Engineer: The target is UPF0178 protein 1650 from Syntrophomonadaceae: MKIIVDADACPVKGIIEEMAAGAGLELIMVSNYHHMIRSNYARVVIVDGSSQSADITIANLTQKGDIIVTQDYGLAALVLAKNAHCIHPQGQIYSLDNIDGLLSQRYVHQKARQAGKRITNPRKRQAQDDIRFKKNLGRLMVEANNN

The starting minibinder is: HLSPGERERQRRRYLRLARQYGSMARDAVEQMRKLRARGRAFPGAMAILRSMHNLYVREKREYLRLARQ

Folding the sequences together gives this model.
Amino acid sequence: MKIIVDADACPVKGIIEEMAAGAGLELIMVSNYHHMIRSNYARVVIVDGSSQSADITIANLTQKGDIIVTQDYGLAALVLAKNAHCIHPQGQIYSLDNIDGLLSQRYVHQKARQAGKRITNPRKRQAQDDIRFKKNLGRLMVEANNN
Amino acid sequence: HLSPGERERQRRRYLRLARQYGSMARDAVEQMRKLRARGRAFPGAMAILRSMHNLYVREKREYLRLARQ
């Protein structure tokens, strides 16, 4: 079992490195920008500048029981179909049961914004978001290694 | 340059975070106890729980240190 990170714009790379290294788990970070990611622990995979190359690479690396970290709901749906685990950097654990609801909620917000309706959405990363992510990533790590 | 009110709010925030990490560390200990009670070794899960416990204790200590400033 390994952890694969969609590392472009991932705000929790340091947390993932610390947890993976402490547990001795293989960690892969996939990025379109090879100068943005440095790690003494993770294997960094740089893909060319095409916007789809990271998603394709992550999907191809994904095996049953792996943990994928991504903000992309489409990639999340794809890796869940391969019987992998998937978690958002804010700590939401994706499942086949909740992914359709998450996609629908995003669509409703886009339609309200297009209609000029006001949506209050100041989203700040806070220490509470880090705590939620640590708890939920830790839970997936234990579940994936319950042997 | 924090006002006295801002400093007290920051101190309370740090103490709250320290308590959260303390709770997470205790939960990791309880999970390890439950795994040991099953009569199997579970070496992968136990190693992960130990590393989580150590991380949470370190975070708790750091937030307590910040609260004392």
């Amino acid at each position: 079992m390994k952890i694969i990170v969609d590392a472009d714009a991932c705000p929790v790379k340091g947390i993932i490195e610390e947890m993976a290294a402490g547990a001795g788990l293989e960690l892969i970070m996939v990025s379109n920008y090879h100068h943005m990611i440095r790690s003494n622990y993770a294997r960094v995979v740089i893909v060319d500048g095409s916007s789809q190359s990271a998603d394709i690479t992550i999907a191809n690396l994904t095996q049953k029981g792996d943990i994928i970290v991504t903000q992309d709901y489409g990639l999340a749906a794809l890796v869940l179909a391969k019987n992998a685990h998937c978690i958002h950097p804010q700590g939401q654990i994706y499942s086949l049961d909740n992914i359709d609801g998450l996609l629908s909620q995003r669509y409703v917000h886009q339609k309200a914004r297009q209609a000029g309706k006001r949506i209050t959405n100041p989203r700040k990363r806070q220490a509470q978001d880090d705590i939620r992510f640590k708890k939920n990533l830790g839970r997936l790590m234990v579940e994936a290694n319950n042997n | 340059h924090l006002s006295p009110g801002e400093r007290e709010r920051q101190r309370r925030r740090y103490l709250r975070l320290a308590r959260q990490y303390g709770s997470m560390a205790r939960d990791a200990v309880e999970q390890m106890r439950k795994l040991r009670a099953r009569g199997r070794a579970f070496p992968g899960a136990m190693a992960i729980l130990r590393s989580m416990h150590n991380l949470y204790v370190r975070e708790k200590r750091e937030y307590l240190r910040l609260a004392r400033q």

Analyst: Every structure and binding outcome here is predicted, and none is measured.

Engineer: How does predicted binding shift with R40K+S51N? Binder loop residue R40 has no lasting contact, and S51, on helix 2, grazes target G22 and A23.

Analyst: Sharply downward, in the prediction. K40 stays unengaged, while N51 rests against target G22. Asparagine may crowd that spot, but the contacts don't establish the cause.

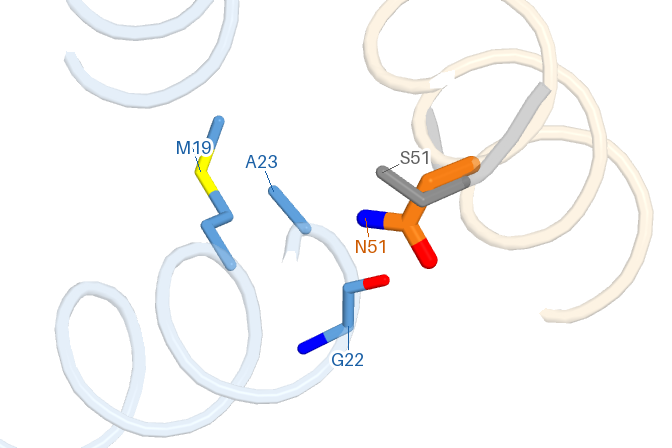
S51N beside target M19, G22 and A23, with the old side chain gray, the new one orange and target residues blue. Here and below, any dashes link polar atoms that lie close in one sampled model; the text follows the consensus of the predictions, so the two can differ.

Engineer: Is S51Q+Y56D predicted to bind more or less avidly than the incumbent, our best design so far? Besides binder S51, it replaces helix 2's Y56, which brushes target K134 and K135.

Analyst: Far less avidly, as modelled, with no reliable placement. Aspartate might seem suited to those lysines, but losing the ring or enlarging position 51 could outweigh any attraction.

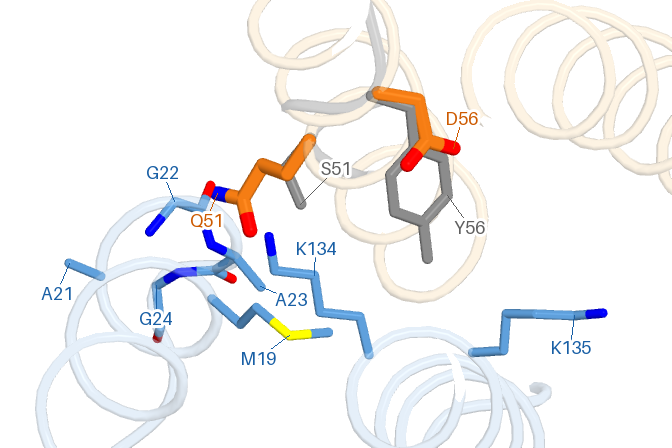
S51Q+Y56D overlaid on the earlier pose, with target M19, A21, G22, A23, G24, K134 and K135.

Engineer: Should I expect P43L+E59T to leave binding intact? On binder helix 2, P43 has no regular partner, while E59 salt-bridges target K134 near the like-charged target E18.

Analyst: Expect a large change for the worse. The candidate has no dependable pose, possibly because threonine cannot keep the bridge, though replacing proline may also matter.

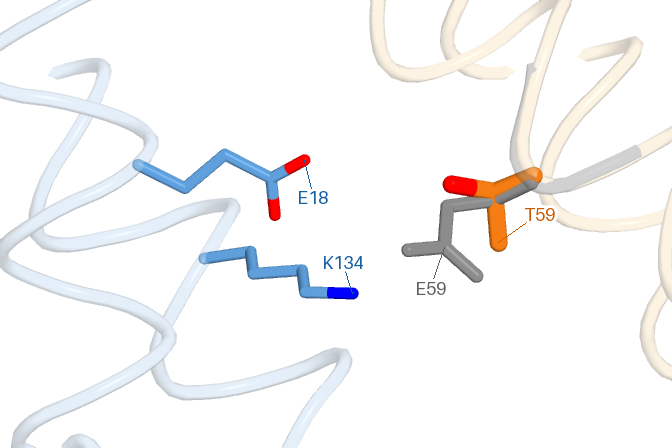
E59T overlaid on the earlier pose, with target E18 and K134.

Engineer: What shift comes with Y56D+R58Y? Binder Y56 skims target K134 and K135, and R58 pairs with target E18.

Analyst: Predicted binding falls steeply, and the placement is uncertain. Tyrosine lacks the charge for that salt bridge, but either substitution could be responsible.

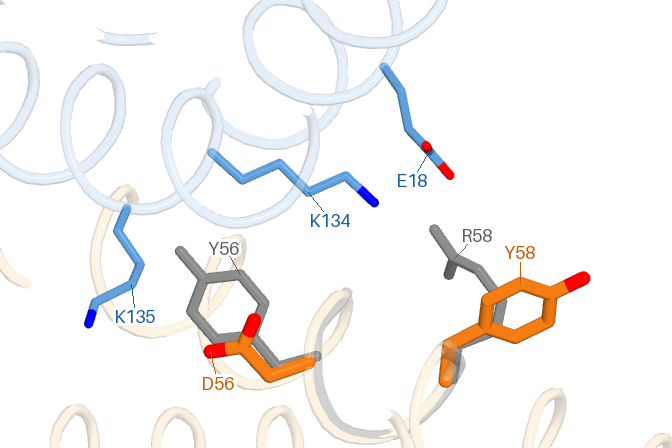
Y56D+R58Y overlaid on the earlier pose, with target E18, K134 and K135.

Engineer: Is L17V+L55K expected to be more or less avid? L17, on binder helix 1, sits against target A127, and L55, on helix 2, against target E18.

Analyst: Much less, by prediction, and no convincing pose emerges. Valine favors helices less than leucine, and lysine puts charge at a packing position, so both are suspects.

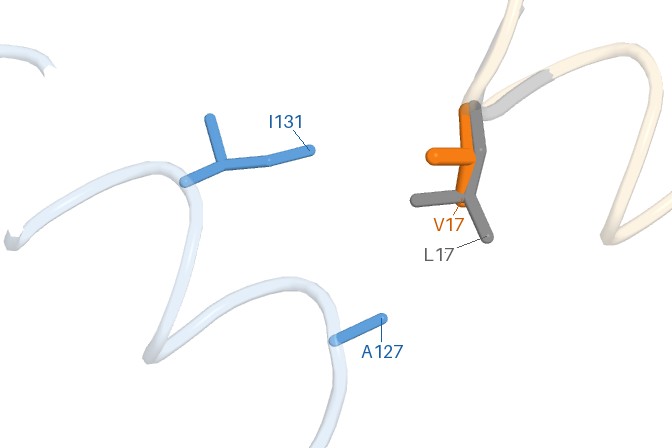
L17V overlaid on the earlier pose, with target A127 and I131.

Engineer: Does M52L+Y56E preserve modelled binding? Binder M52 lies over target G138, and Y56 lightly touches target K134 and K135.

Analyst: Computed binding worsens greatly, without a trustworthy pose. Flexible methionine may fit over glycine better than branched leucine, although the tyrosine is lost too.

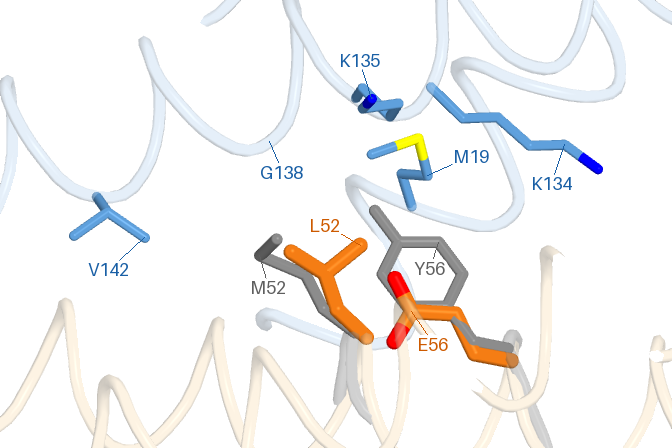
M52L+Y56E overlaid on the earlier pose, with target M19, K134, K135, G138 and V142.

Engineer: Which way does L49N+R58G move computed binding? On binder helix 2, L49 packs against target V142 and R58 bridges to target E18.

Analyst: Far downward, in the prediction. N49 scarcely reaches V142 and G58 has no stable contact. Losing both hydrophobic packing and a charge pair probably explains it.

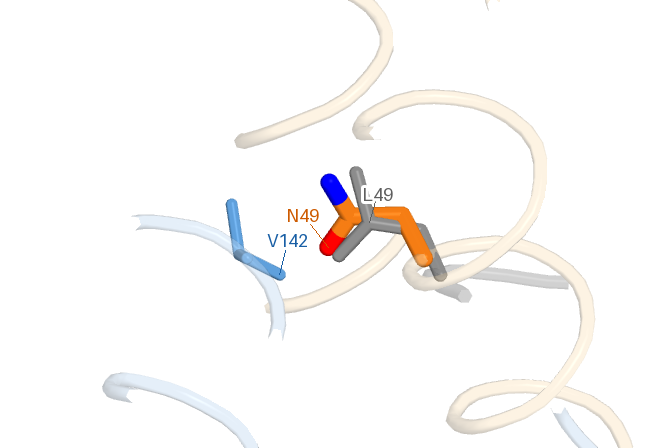
L49N beside target V142.

Engineer: Is Q20E+Y21L expected to bind more or less tightly? Both original helix 1 residues lean on target I131, and Y21 also packs against and hydrogen-bonds to target K134.

Analyst: Much less tightly, in the model, with the pose unresolved. Leucine cannot supply that hydrogen bond, and glutamate may be uncomfortable against hydrophobic I131.

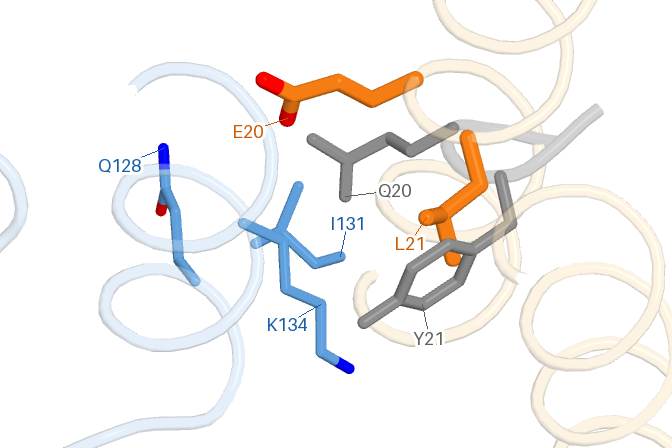
Q20E+Y21L beside target Q128, I131 and K134.

Engineer: Should I expect L17I+R58K to change binding? Binder L17 meets target A127, and R58 pairs with target E18.

Analyst: Expect it to stay about the same. I17 keeps the packing and K58 the salt bridge, suggesting similar chemistry suffices. The starting design remains the incumbent.

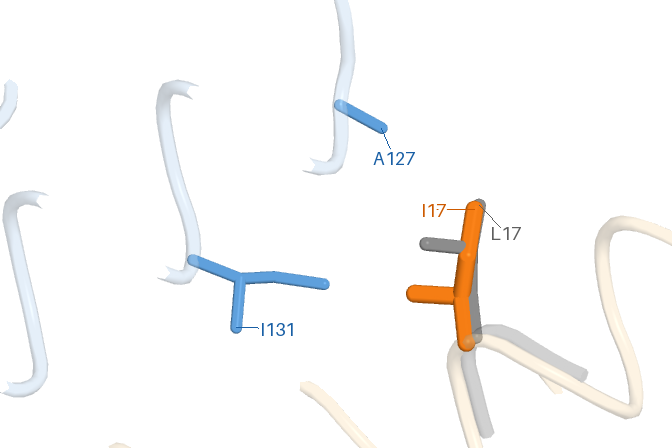
L17I beside target A127 and I131.

Engineer: How does modelled binding respond to M24Q+L55Y? M24, on binder helix 1, rests on target I131 and K135, and L55 on target E18.

Analyst: The prediction drops heavily and offers no secure placement. Glutamine may be too polar for that patch, or tyrosine too bulky at 55.

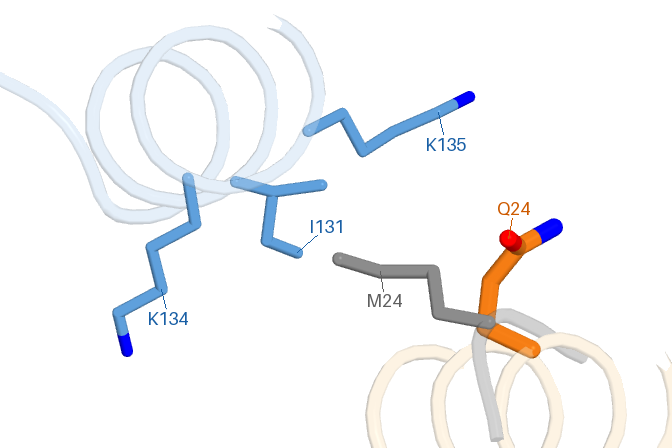
M24Q overlaid on the earlier pose, with target I131, K134 and K135.

Engineer: Is L17N+F42N predicted to be more or less avid than the incumbent? Binder L17 contacts target A127, and loop residue F42 lies against target N146.

Analyst: More avid, as computed, so it becomes the incumbent. N17 packs against target I131, and N42 hydrogen-bonds to target N145. Small polar side chains may suit these ends of the interface, though neither substitution is tested alone.

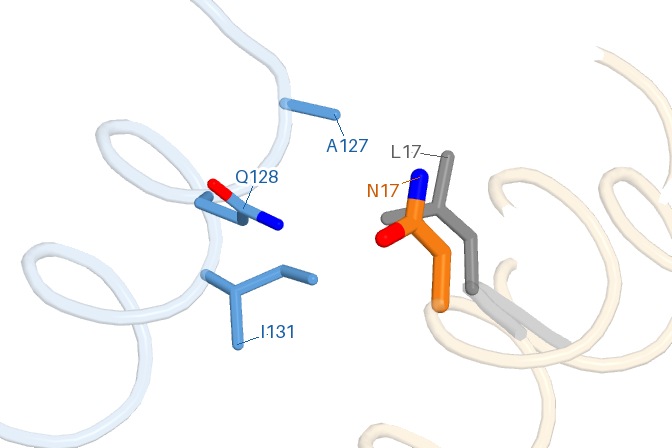
L17N beside target A127, Q128 and I131.

Engineer: Is adding A45K+E59D expected to alter binding? On helix 2, A45 now just brushes target N145, while E59 bridges to target K134 near target E18.

Analyst: It changes predicted binding for the better, and this candidate is carried forward. K45 lies along target V142 and N145, and D59 keeps both the bridge and the like-charge neighbor. Binder S51 gains a hydrogen bond to target G22's backbone, while N42 loses its bond to N145. Lysine's long chain may add useful packing, but the credit belongs to the pair.

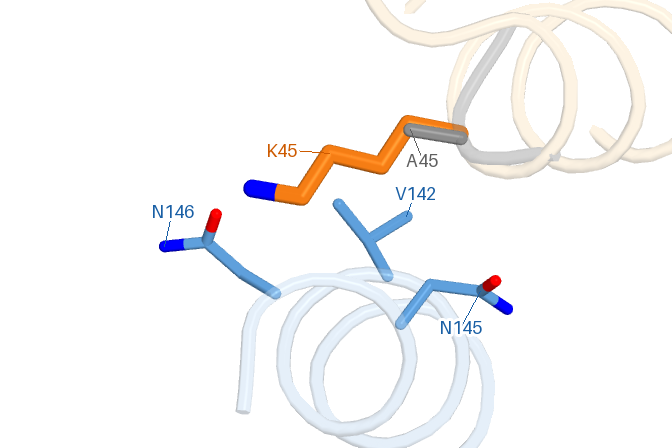
A45K beside target V142, N145 and N146.

Engineer: Where does R16M+M24P take computed binding? On binder helix 1, R16 grazes target Q128, and M24 covers target I131 and K135.

Analyst: Far below the incumbent's, by prediction. M16 is unengaged and P24 hardly reaches I131. Binder N17 and Q20 lose hydrogen bonds to Q128, and N17 slips from I131 to target A127. Proline probably distorts the helix as well as removing packing.

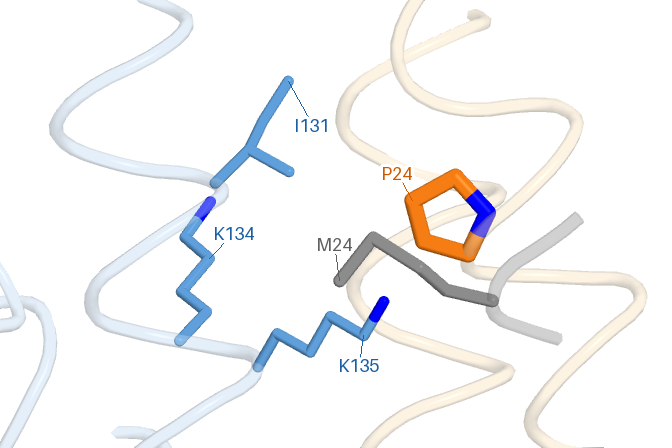
M24P beside target I131, K134 and K135.

Engineer: Is M24Y+S51A predicted to bind more or less avidly? Binder M24 contacts target I131 and K135, and S51 hydrogen-bonds to the backbone of target G22 and A23.

Analyst: Less avidly, as modelled. Y24 and A51 pack against those same partners, but serine's bonds disappear, as does binder Y21's bond to target K134. Packing alone apparently doesn't replace them.

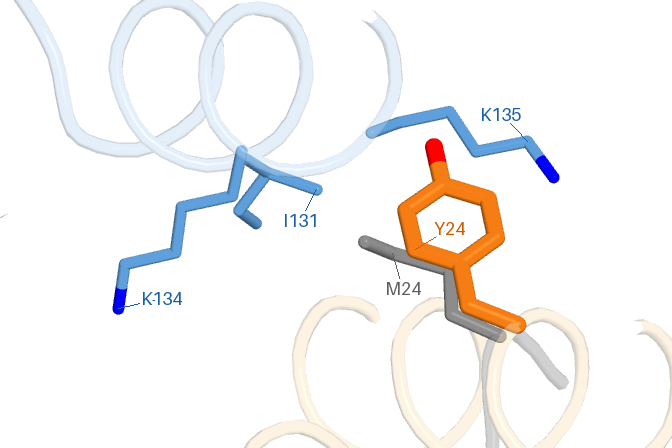
M24Y beside target I131, K134 and K135.

Engineer: Should I expect N17I+L55K to leave binding intact? Binder N17 hydrogen-bonds to target Q128 and touches target I131, while L55 sits on target E18 and M19.

Analyst: Predicted binding becomes much worse. I17 trades those contacts for target A127. K55 keeps its packing and salt-bridges E18, but also presses against positively charged target K134, and binder S51 loses its bond to target G22. Repulsion and lost hydrogen bonds may outweigh the new bridge.

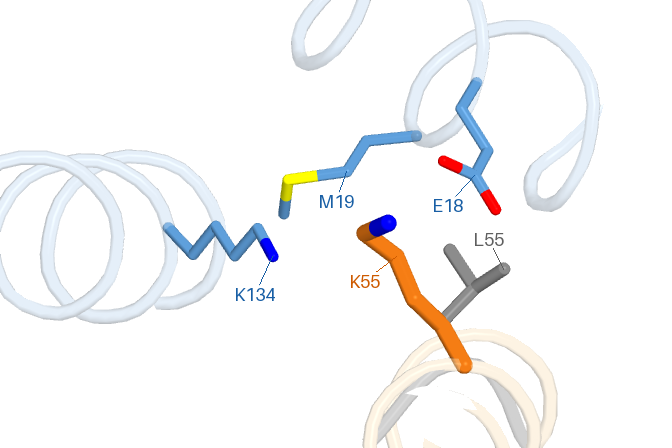
L55K beside target E18, M19 and K134.

Engineer: How does Y21R+N42V shift predicted binding? Binder Y21 rests on target I131 and K134, hydrogen-bonding to the latter, and N42 skims target N145.

Analyst: Steeply downward, in the computation. R21 retains only I131, and binder N17 and Q20 lose their bonds to target Q128, with N17 also leaving I131. V42 reaches target N147, and binder K45 gains bonds to the backbone of target V142 and N145. Those gains seemingly cannot offset a loosened helix 1.

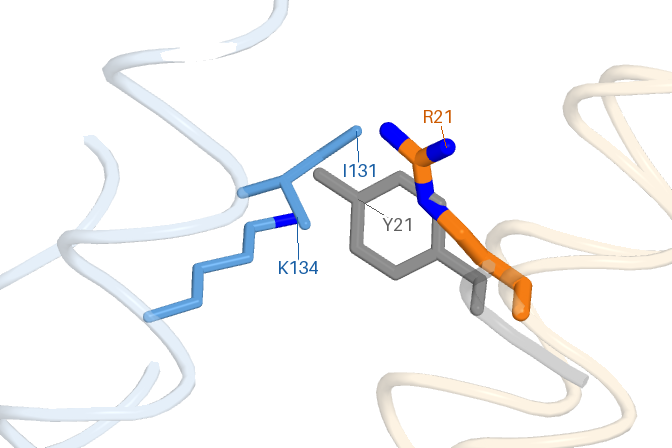
Y21R beside target I131 and K134.

Engineer: Is L55I+Y56N expected to be more or less avid? Binder L55 contacts target E18 and M19, and Y56 now hydrogen-bonds to target K134's backbone.

Analyst: Far less, by prediction. I55 keeps both partners, while N56 makes no lasting contact. That points toward the lost tyrosine, although isoleucine's branching could contribute.

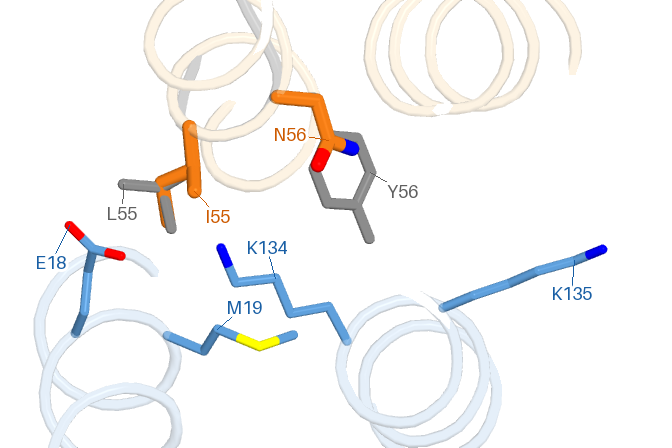
L55I+Y56N beside target E18, M19, K134 and K135.

Engineer: Which design is best overall?

Analyst: The one carrying L17N+F42N+A45K+E59D, predicted to bind far better than the start, with a confidently modelled interface: HLSPGERERQRRRYLRNARQYGSMARDAVEQMRKLRARGRANPGKMAILRSMHNLYVRDKREYLRLARQ

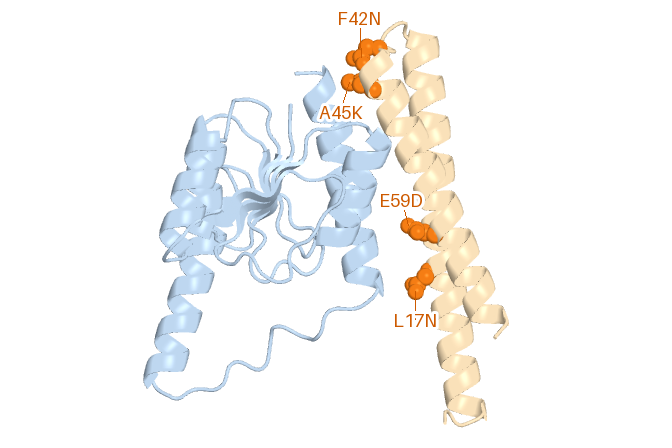
The final complex, with the target pale blue, the binder pale orange and side chains that differ from the start as orange spheres.

Engineer: What does this target want from a binder?

Analyst: Substitutions come in pairs here, so individual preferences are inferences. On binder helix 1, the predictions favor Y21 and M24 against target I131 and the nearby lysines, with the amides N17 and Q20 bonding to target Q128.

On helix 2, they favor hydrophobic I48, L49 and M52 over target M141, V142 and G138, with long-chained K45 alongside and polar N42 in the preceding loop. Binder S51 and Y56 supply hydrogen bonds to target backbone, and L55 covers target E18 and M19. A positive residue at 58 pairs with target E18, and an acidic one at 59 with target K134.

They disfavor candidates that put proline at 24, remove either interface tyrosine, enlarge 51, place lysine at 55, make 24 or 49 polar, or give up either salt bridge.